# Swaps in a minibinder against a bacterial thiol:disulfide interchange protein

The target was a bacterial thiol:disulfide interchange protein.

Target sequence: MSIRLSASFRSLLLGATCSLLAASIAVADTPAAASATDSARIEGAGAQAVERLARLRPDIPVVRVSASPLPGIVALEVSGGTILYATEDGRYLFAGDLYELTETDLVNVAEAGRVDERREALASIDPASMIIFPATGVRRASINVFTDVDCGYCRKLHLEVPALNAMGIEVRYLGFPRAGVGSESYDRIVSAWCAKDPRDALTRVKAGEDIPAASCDNRIAEHYGLGQTMGVEGTPAIVLEDGRLLPGYVPADRVAAALGLAPEADAGG

Starting binder: MTREERREALRRIYLFLMKGKREKMQQYQDAIDYAIEDGGDKREIAGYRRQFNRLKAEYEALLRQYKRQFQ

The predicted pose of the binder on its target:
Amino acid sequence: MSIRLSASFRSLLLGATCSLLAASIAVADTPAAASATDSARIEGAGAQAVERLARLRPDIPVVRVSASPLPGIVALEVSGGTILYATEDGRYLFAGDLYELTETDLVNVAEAGRVDERREALASIDPASMIIFPATGVRRASINVFTDVDCGYCRKLHLEVPALNAMGIEVRYLGFPRAGVGSESYDRIVSAWCAKDPRDALTRVKAGEDIPAASCDNRIAEHYGLGQTMGVEGTPAIVLEDGRLLPGYVPADRVAAALGLAPEADAGG
Amino acid sequence: MTREERREALRRIYLFLMKGKREKMQQYQDAIDYAIEDGGDKREIAGYRRQFNRLKAEYEALLRQYKRQFQ
């Protein structure tokens, strides 16, 4: 069971270095997720570690506990995304990255966990809820693009979709109204998704054209929430089918390179 | 393996790990630059900067260990 400490530990965000863990918890007035996610909501191997840390170092705001690949060691996610590893009894902490040595690679365990979570979240999305621009010919890969309207670099990426499709890359759009659900951009995204020809409508609205207002049963609010959970900070954002996140605009040739699809054959020839 | 060979292997591991952090930092730096060009949405830029700064701190921790071992 993954235990999440949701909610807004507002702000304590200081971009400080690792000693940033001095995030201030407003003990008196923190009704927050930390309080709601104490021992009663945390189960399994990490409960002692979380309780001990909360007692001895309340300045370290753990927001999630998860398993690690090491027996007797759990992963503690601190607000801001830092991962600490702890013994289950909470007596010892490791500050730093854990790497798995595989036959072919050194794999960062925390990053692999984020990648897996995104892949699983994407797998839960009904493809019928997306606007899909299929590859021409044989599909070699697909990408998921969180997109908005009135977004210049979303438009720039959209103009490259034919080139991506020609490389065998299917493009799957999810709506991400940066101004939030219920905003004007949300309404325009919904109108594009609910149009008779969604591909054409999305293309036109990204070009700055007005499109007819439309509504239907849609999943745009779900797309937006999933994007936030996946760490999408802005648009465009590309999530590869394996779960890797490419933030912001990335040109088509760099997308293909990230997928291992070099335009010219690699030197392996 | 000789002691010199083990030391050199460790040096290569640090350089590989630091390169990985730099590559991710560059992705967020590019995202910041594009967001600025696209109207400078402050919330977007702040989000990307948080990610950049987290990666920078991780990189600097590796760099300190590298210097301790190899300087």

All structures and outcomes described here come from a structural model, and are plausible predictions that no experiment has checked.

1. R50A/Q51L, in the binder's second helix, was predicted to diminish binding. Both original side chains had engaged the target's E233, R50 through a salt bridge and Q51 through a hydrogen bond. A50 made no lasting contact, and L51 could only rest against the glutamate. The binder's Y48 and R54 picked up hydrogen bonds to the target backbone at G234 and G80, but these apparently did not make up for stripping a carboxylate of its polar partners. The starting design remained the baseline.

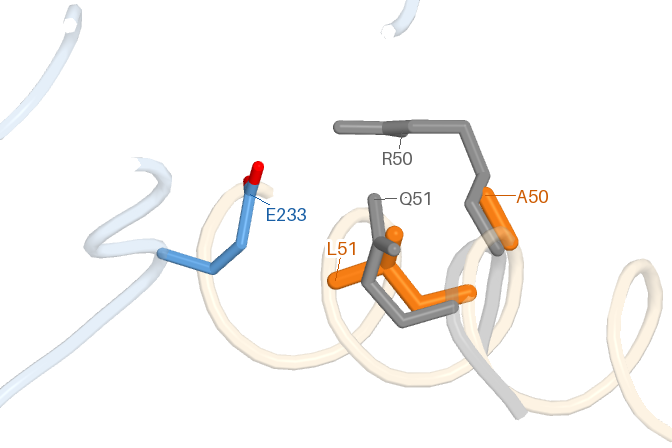
R50A/Q51L beside the target's E233, with old side chains in gray, new ones in orange and target residues in blue. Throughout, dashed lines are the polar contacts of just the one model drawn; the description keeps to bonds found in a majority of the models.

2. With L17M, in the first helix, predicted affinity increased. Leucine had packed against the target's Y99, and methionine did the same, while the binder's E44 gained packing against the target's R178. A longer, unbranched side chain may settle more comfortably on an aromatic ring, although the contacts changed too little to establish that. M17 was carried into the new baseline.

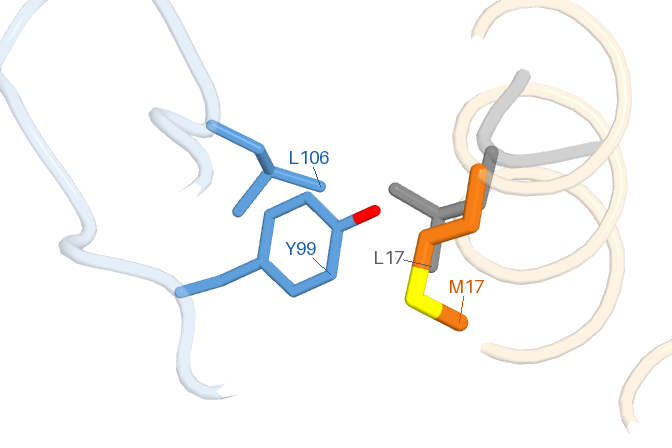
L17M with the target's Y99 and L106.

3. E44Q, in the second helix, left the modelled interaction about as strong as before. The salt bridge to the target's R178 became a hydrogen bond, and glutamine preserved both the packing on G234 and the bond to the backbone of T235. Farther away, the binder's I13 stopped packing on the target's L106. Reach and hydrogen bonding seemed to matter more at position 44 than the charge itself. The baseline kept E44.

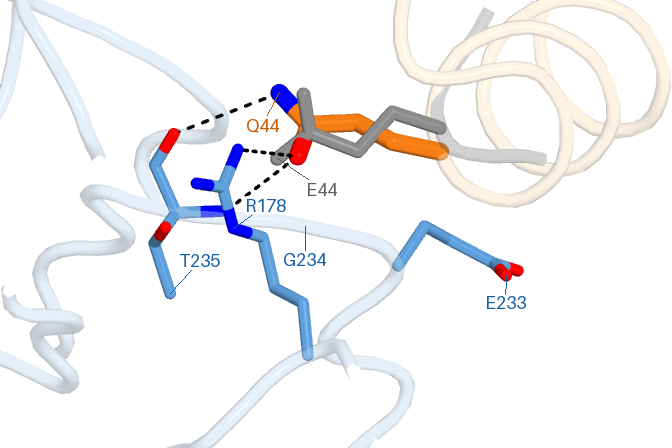
E44Q among the target's R178, E233, G234 and T235.

4. The modelled interface improved with F16H/Y34Q, both in the first helix. H16 retained the phenylalanine's packing on the target's L106 and added a hydrogen bond to that residue's backbone. Q34 lay against the target's Y153 and Y249, as the tyrosine had, but also reached G248 and bonded to the backbone of Y249. Each swap thus satisfied a main-chain polar group without giving up packing. That was a plausible source of the gain, though their shares could not be separated. Both entered the baseline.

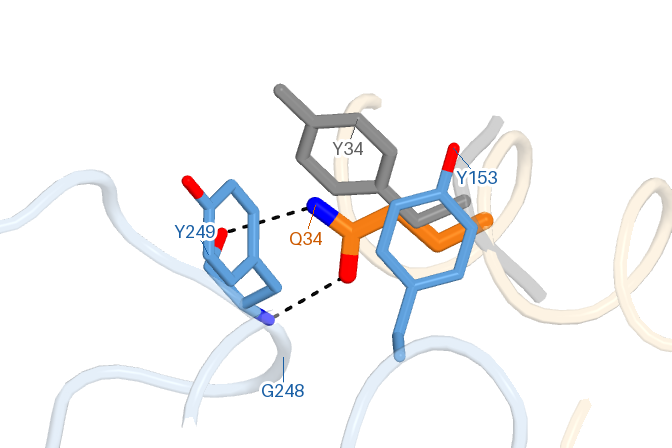
Y34Q with the target's Y153, G248 and Y249.

5. F52Y made no appreciable difference to predicted affinity. Neither ring at this second-helix position held a steady contact with the target, so the added hydroxyl presumably had nothing there to bond with. The swap was not kept.

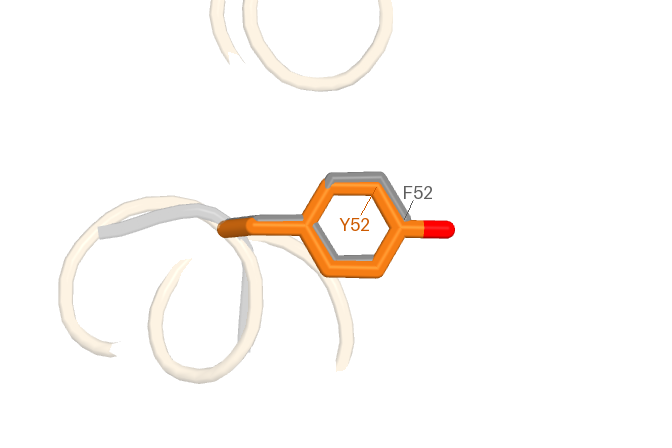
F52Y, with no target residue near enough to be drawn.

6. R43K, near the start of the second helix, was expected to bind about as well as the baseline. In that baseline the arginine only grazed the target's R178, and the lysine made an equally faint contact with the target's Y224. Exchanging one loosely engaged positive side chain for another probably left little to gain or lose, and R43 stayed.

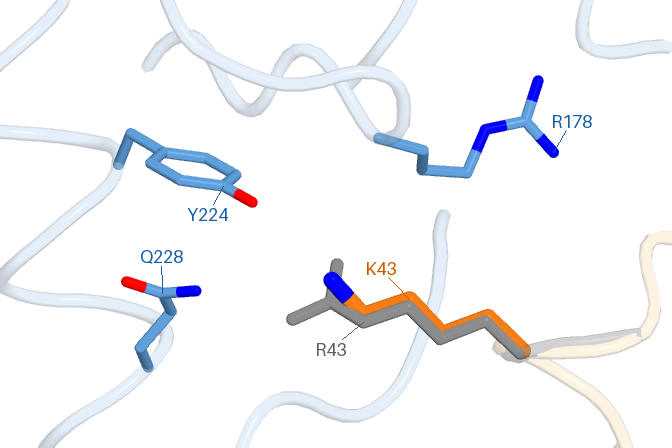
R43K near the target's R178, Y224 and Q228.

7. Predicted affinity fell sharply with I13W/Q34L, a pair of first-helix swaps. Tryptophan packed on the target's L106, which isoleucine had only brushed, but the binder's neighbouring H16 lost both its packing and its backbone bond there. L34 still lay against the target's Y153 and Y249, yet gave up G248 and the bond to the Y249 backbone. The binder's E37 also lost its packing on Y153. The bulky indole may have displaced H16, and leucine had no amide with which to replace glutamine's hydrogen bond. Either could have been costly, and neither swap was retained.

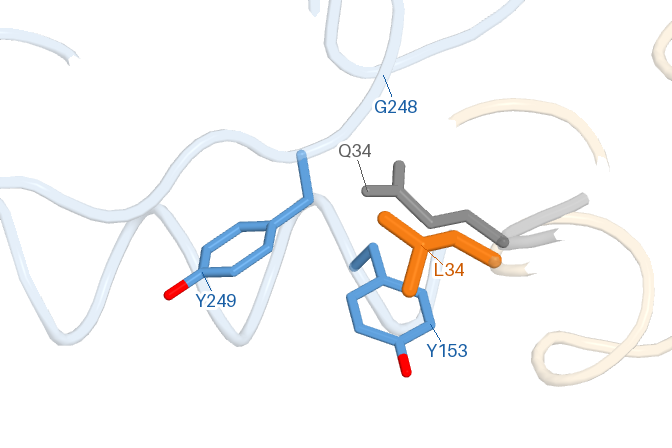
Q34L against the target's Y153, G248 and Y249.

8. I13A/Q27E/D41P was predicted to boost binding. In the first helix, A13 remained at the fringe of the target's L106, and E27 packed on the target's P247 as glutamine had. In the loop between the helices, P41 packed against the target's R178, where aspartate had made no steady contact. Elsewhere, the binder's H16 gained a hydrogen bond to the target's D105, while K24 lost its packing on the target's E111. Proline might have stiffened the loop as well as adding contact surface, and alanine might have left H16 more room, but no swap was tested alone. All three joined the baseline.

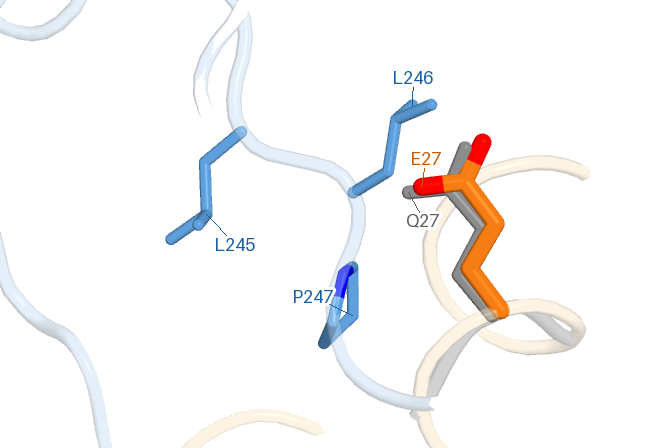
Q27E beside the target's L245, L246 and P247.

9. After Y28F, in the first helix, the modelled interface was essentially as good as before. Phenylalanine packed on the target's P247 just as tyrosine had. Aromatic faces sit well against proline rings, and the result suggested that the ring did the work and the hydroxyl was dispensable. With nothing gained, Y28 remained.

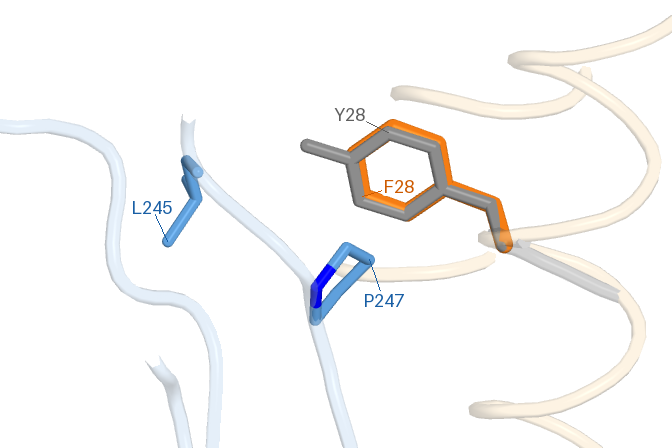
Y28F with the target's L245 and P247.

10. P41E/Q51N/L62F was expected to be a weaker binder. In the loop, E41 only skimmed the target's R178 and A179, giving up proline's packing despite a charge that could have complemented the arginine. In the second helix, N51 kept a hydrogen bond to the target's E233 but lost glutamine's packing on it and the bond to the backbone of G80, probably because asparagine is one methylene shorter. F62 packed on the target's Y99, which leucine had hardly reached, and the binder's Y48 gained contact with the target's P247. These additions seemingly fell short of the losses, and the baseline stood.

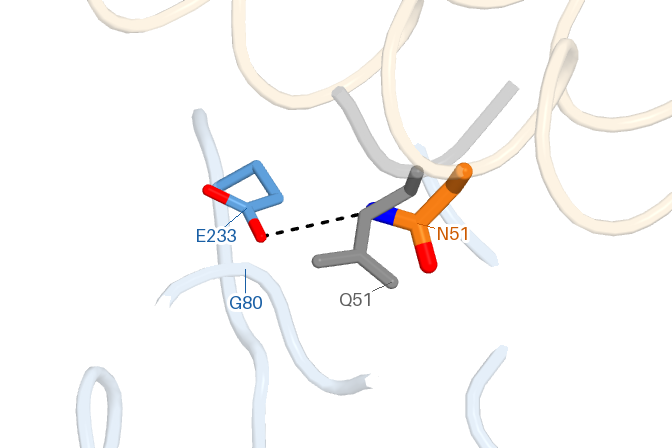
Q51N with the target's G80 and E233.

11. The modelled interaction got weaker with M17I/D38Y/R43H. In the first helix, I17 still packed on the target's Y99 and also reached L106. In the second, H43 preserved the bond that arginine made in this baseline to the backbone of the target's R178. The conspicuous loss was at the end of the first helix, where D38 had hydrogen-bonded to the backbone of the target's G152 and Y153, and Y38 merely packed on them. Those residues lie at the start of a target helix, where exposed backbone NH groups tend to welcome a carboxylate. Losing that arrangement was the likeliest cause, though it was not isolated. The design was set aside.

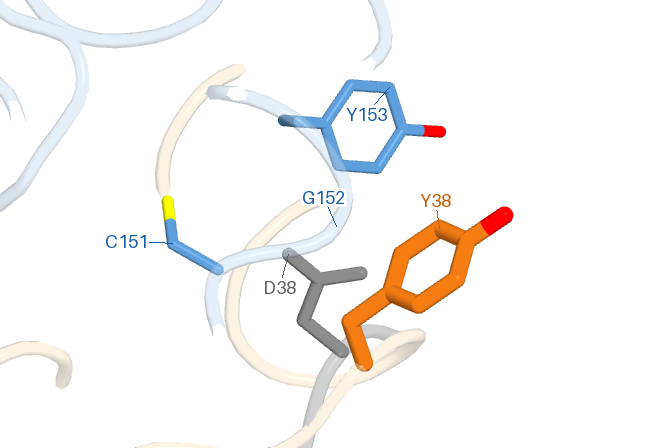
D38Y beside the target's C151, G152 and Y153.

12. G47A/R54F, both in the second helix, lowered predicted affinity. Alanine packed on the target's E233, which glycine had scarcely contacted. Phenylalanine lay against the target's T82 instead of G81 and removed a positive charge from the vicinity of the target's R114. Those changes looked reasonable locally, but the binder's R50 lost its salt bridge to E233, and R43 its bond to the backbone of the target's R178. Added bulk at either position may have nudged the helix away from its polar partners. The baseline was unchanged.

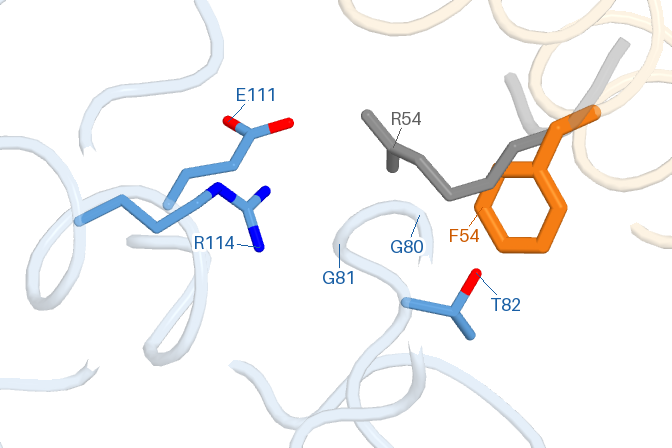
R54F among the target's G80, G81, T82, E111 and R114.

13. With K21R/E27F/D38S, all in the first helix, the modelled interface deteriorated markedly. R21 kept the salt bridge to the target's D97 and added a hydrogen bond to Y99. F27 spread from the target's P247 onto L246, V250 and R254, and the binder's D30 formed a salt bridge with R254. However, S38 retained only packing on the target's Y153, without aspartate's backbone bonds, and the binder's Q34 lost contact with the target's G248. As in design 11, removing D38 coincided with a setback, although the large F27 could also have disturbed the fit. New contacts were no guarantee of a better prediction, and none of these swaps was kept.

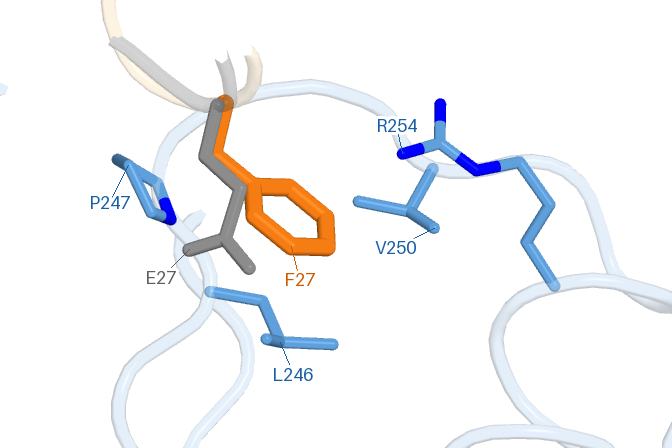
E27F with the target's L246, P247, V250 and R254, the old binder laid onto the new pose.

14. Y28R was predicted to weaken binding. Arginine still packed on the target's P247 from the first helix, but the surroundings shifted. The binder's K24 regained packing on the target's E111, and Y48 bonded to the target backbone at E233 and G234, while R50 lost its salt bridge to E233 and Q51 its packing there. Since phenylalanine had been tolerated, position 28 appeared to need an aromatic ring, perhaps to keep both helices properly seated. Tyrosine stayed.

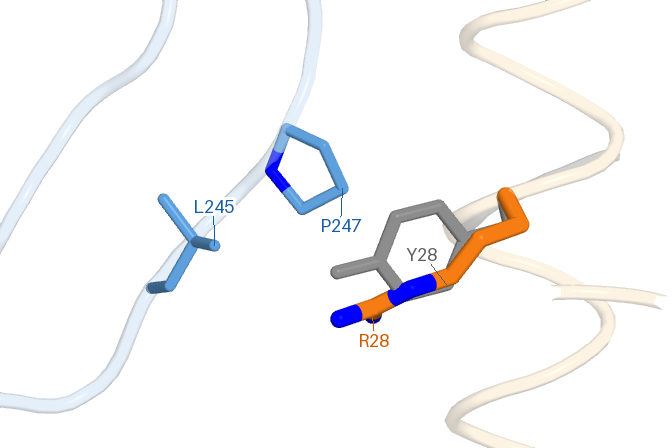
Y28R against the target's L245 and P247.

15. Predicted affinity held roughly steady with A9N/H16Y/R43K. Position 9, early in the first helix, had no stable target contact with either side chain. Y16 preserved histidine's hydrogen bond to the target's D105 and packed on L106, while K43, in the second helix, lost the bond to the backbone of the target's R178. A small gain and a small loss may have cancelled, or neither mattered much. The baseline was retained.

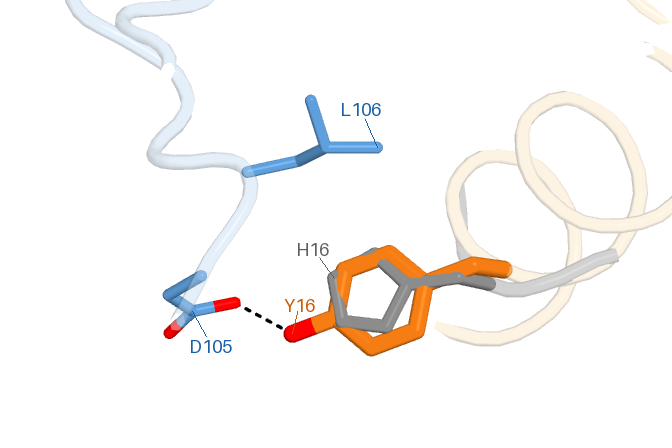
H16Y with the target's D105 and L106.

16. M17A/Y48R was expected to be a far weaker binder. The model could not place it on the target with confidence, so its contacts could not be interpreted. In the baseline, M17 in the first helix had packed on the target's Y99, and Y48 in the second on the target's E233 and G234. Shortening one and replacing the other's ring with a flexible, charged chain plausibly removed support from both helices, but the individual costs remained unknown. Both swaps were discarded.

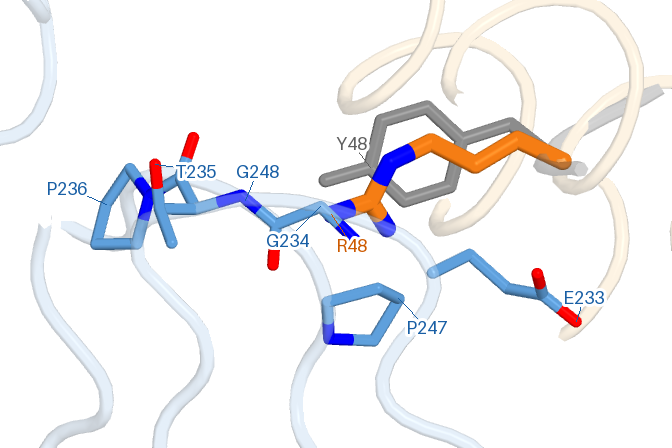
Y48R, with the variant laid onto the earlier design's pose, near the target's E233, G234, T235, P236, P247 and G248.

17. D30Y/R43Y left the modelled interaction much the same. In the first helix, Y30 just reached the target's R254, where aspartate had had no steady partner. In the second, Y43 kept the bond to the backbone of the target's R178, added one to the backbone of A179 and packed on R178. The contacts did not explain why this brought no benefit, though lysine had likewise made little difference at position 43. Neither swap was carried forward.

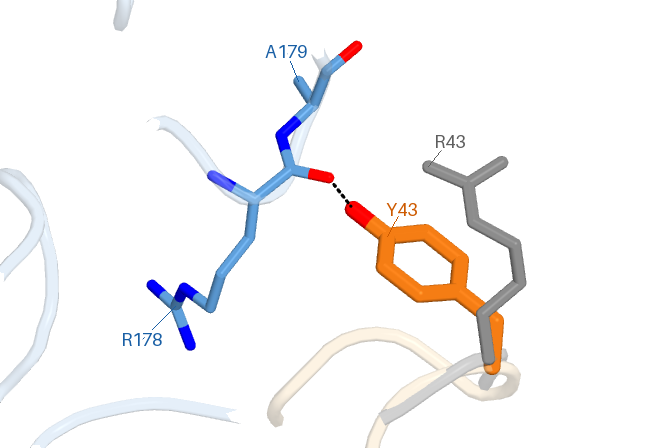
R43Y beside the target's R178 and A179.

The best overall was design 8, which carried I13A/F16H/L17M/Q27E/Y34Q/D41P relative to the start. Its interface was modelled with confidence, and it was predicted to bind far more strongly than the starting binder.

Final binder: MTREERREALRRAYLHMMKGKREKMQEYQDAIDQAIEDGGPKREIAGYRRQFNRLKAEYEALLRQYKRQFQ

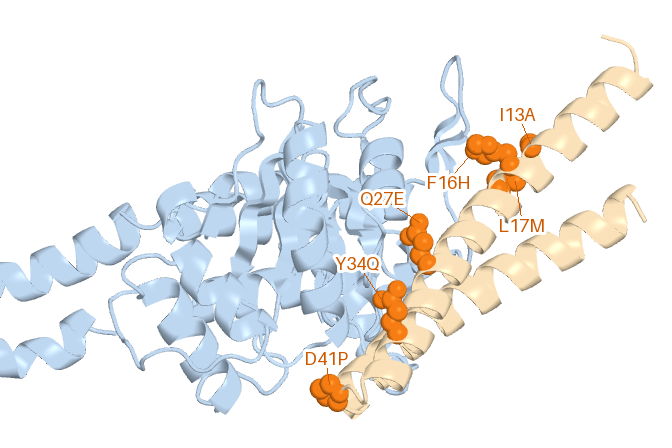
The whole final complex, with the target in pale blue, the binder in pale orange and side chains that differ from the start as orange spheres.

The predictions favored a binder that combined well-fitted packing with hydrogen bonds to the target's exposed backbone. On the first helix, that meant methionine at 17 against the target's Y99, an aromatic ring at 28 on P247, glutamine at 34 reaching the Y249 backbone, and aspartate at 38 meeting the backbone of G152 and Y153. Histidine or tyrosine at 16 could bond to the target's D105, and a positive side chain at 21 paired with D97.

In the loop and second helix, the favored designs had proline at 41 and glutamate or glutamine at 44 against the target's R178, with Y48, R50 and Q51 gathered around the target's E233. Binder positions 9, 30, 43 and 52 appeared tolerant but unrewarding.

The predictions argued against trading the polar side chains at binder positions 34, 38, 50 and 51 for hydrophobic or shorter ones, putting arginine in place of the rings at 28 or 48, cutting 17 back to alanine, or adding bulk at 13, 27, 47 or 54. Most of these cautions came from combined swaps, so they applied more firmly to the combinations than to any one residue. Across the designs, extra packing did not pay when established polar contacts were lost along with it.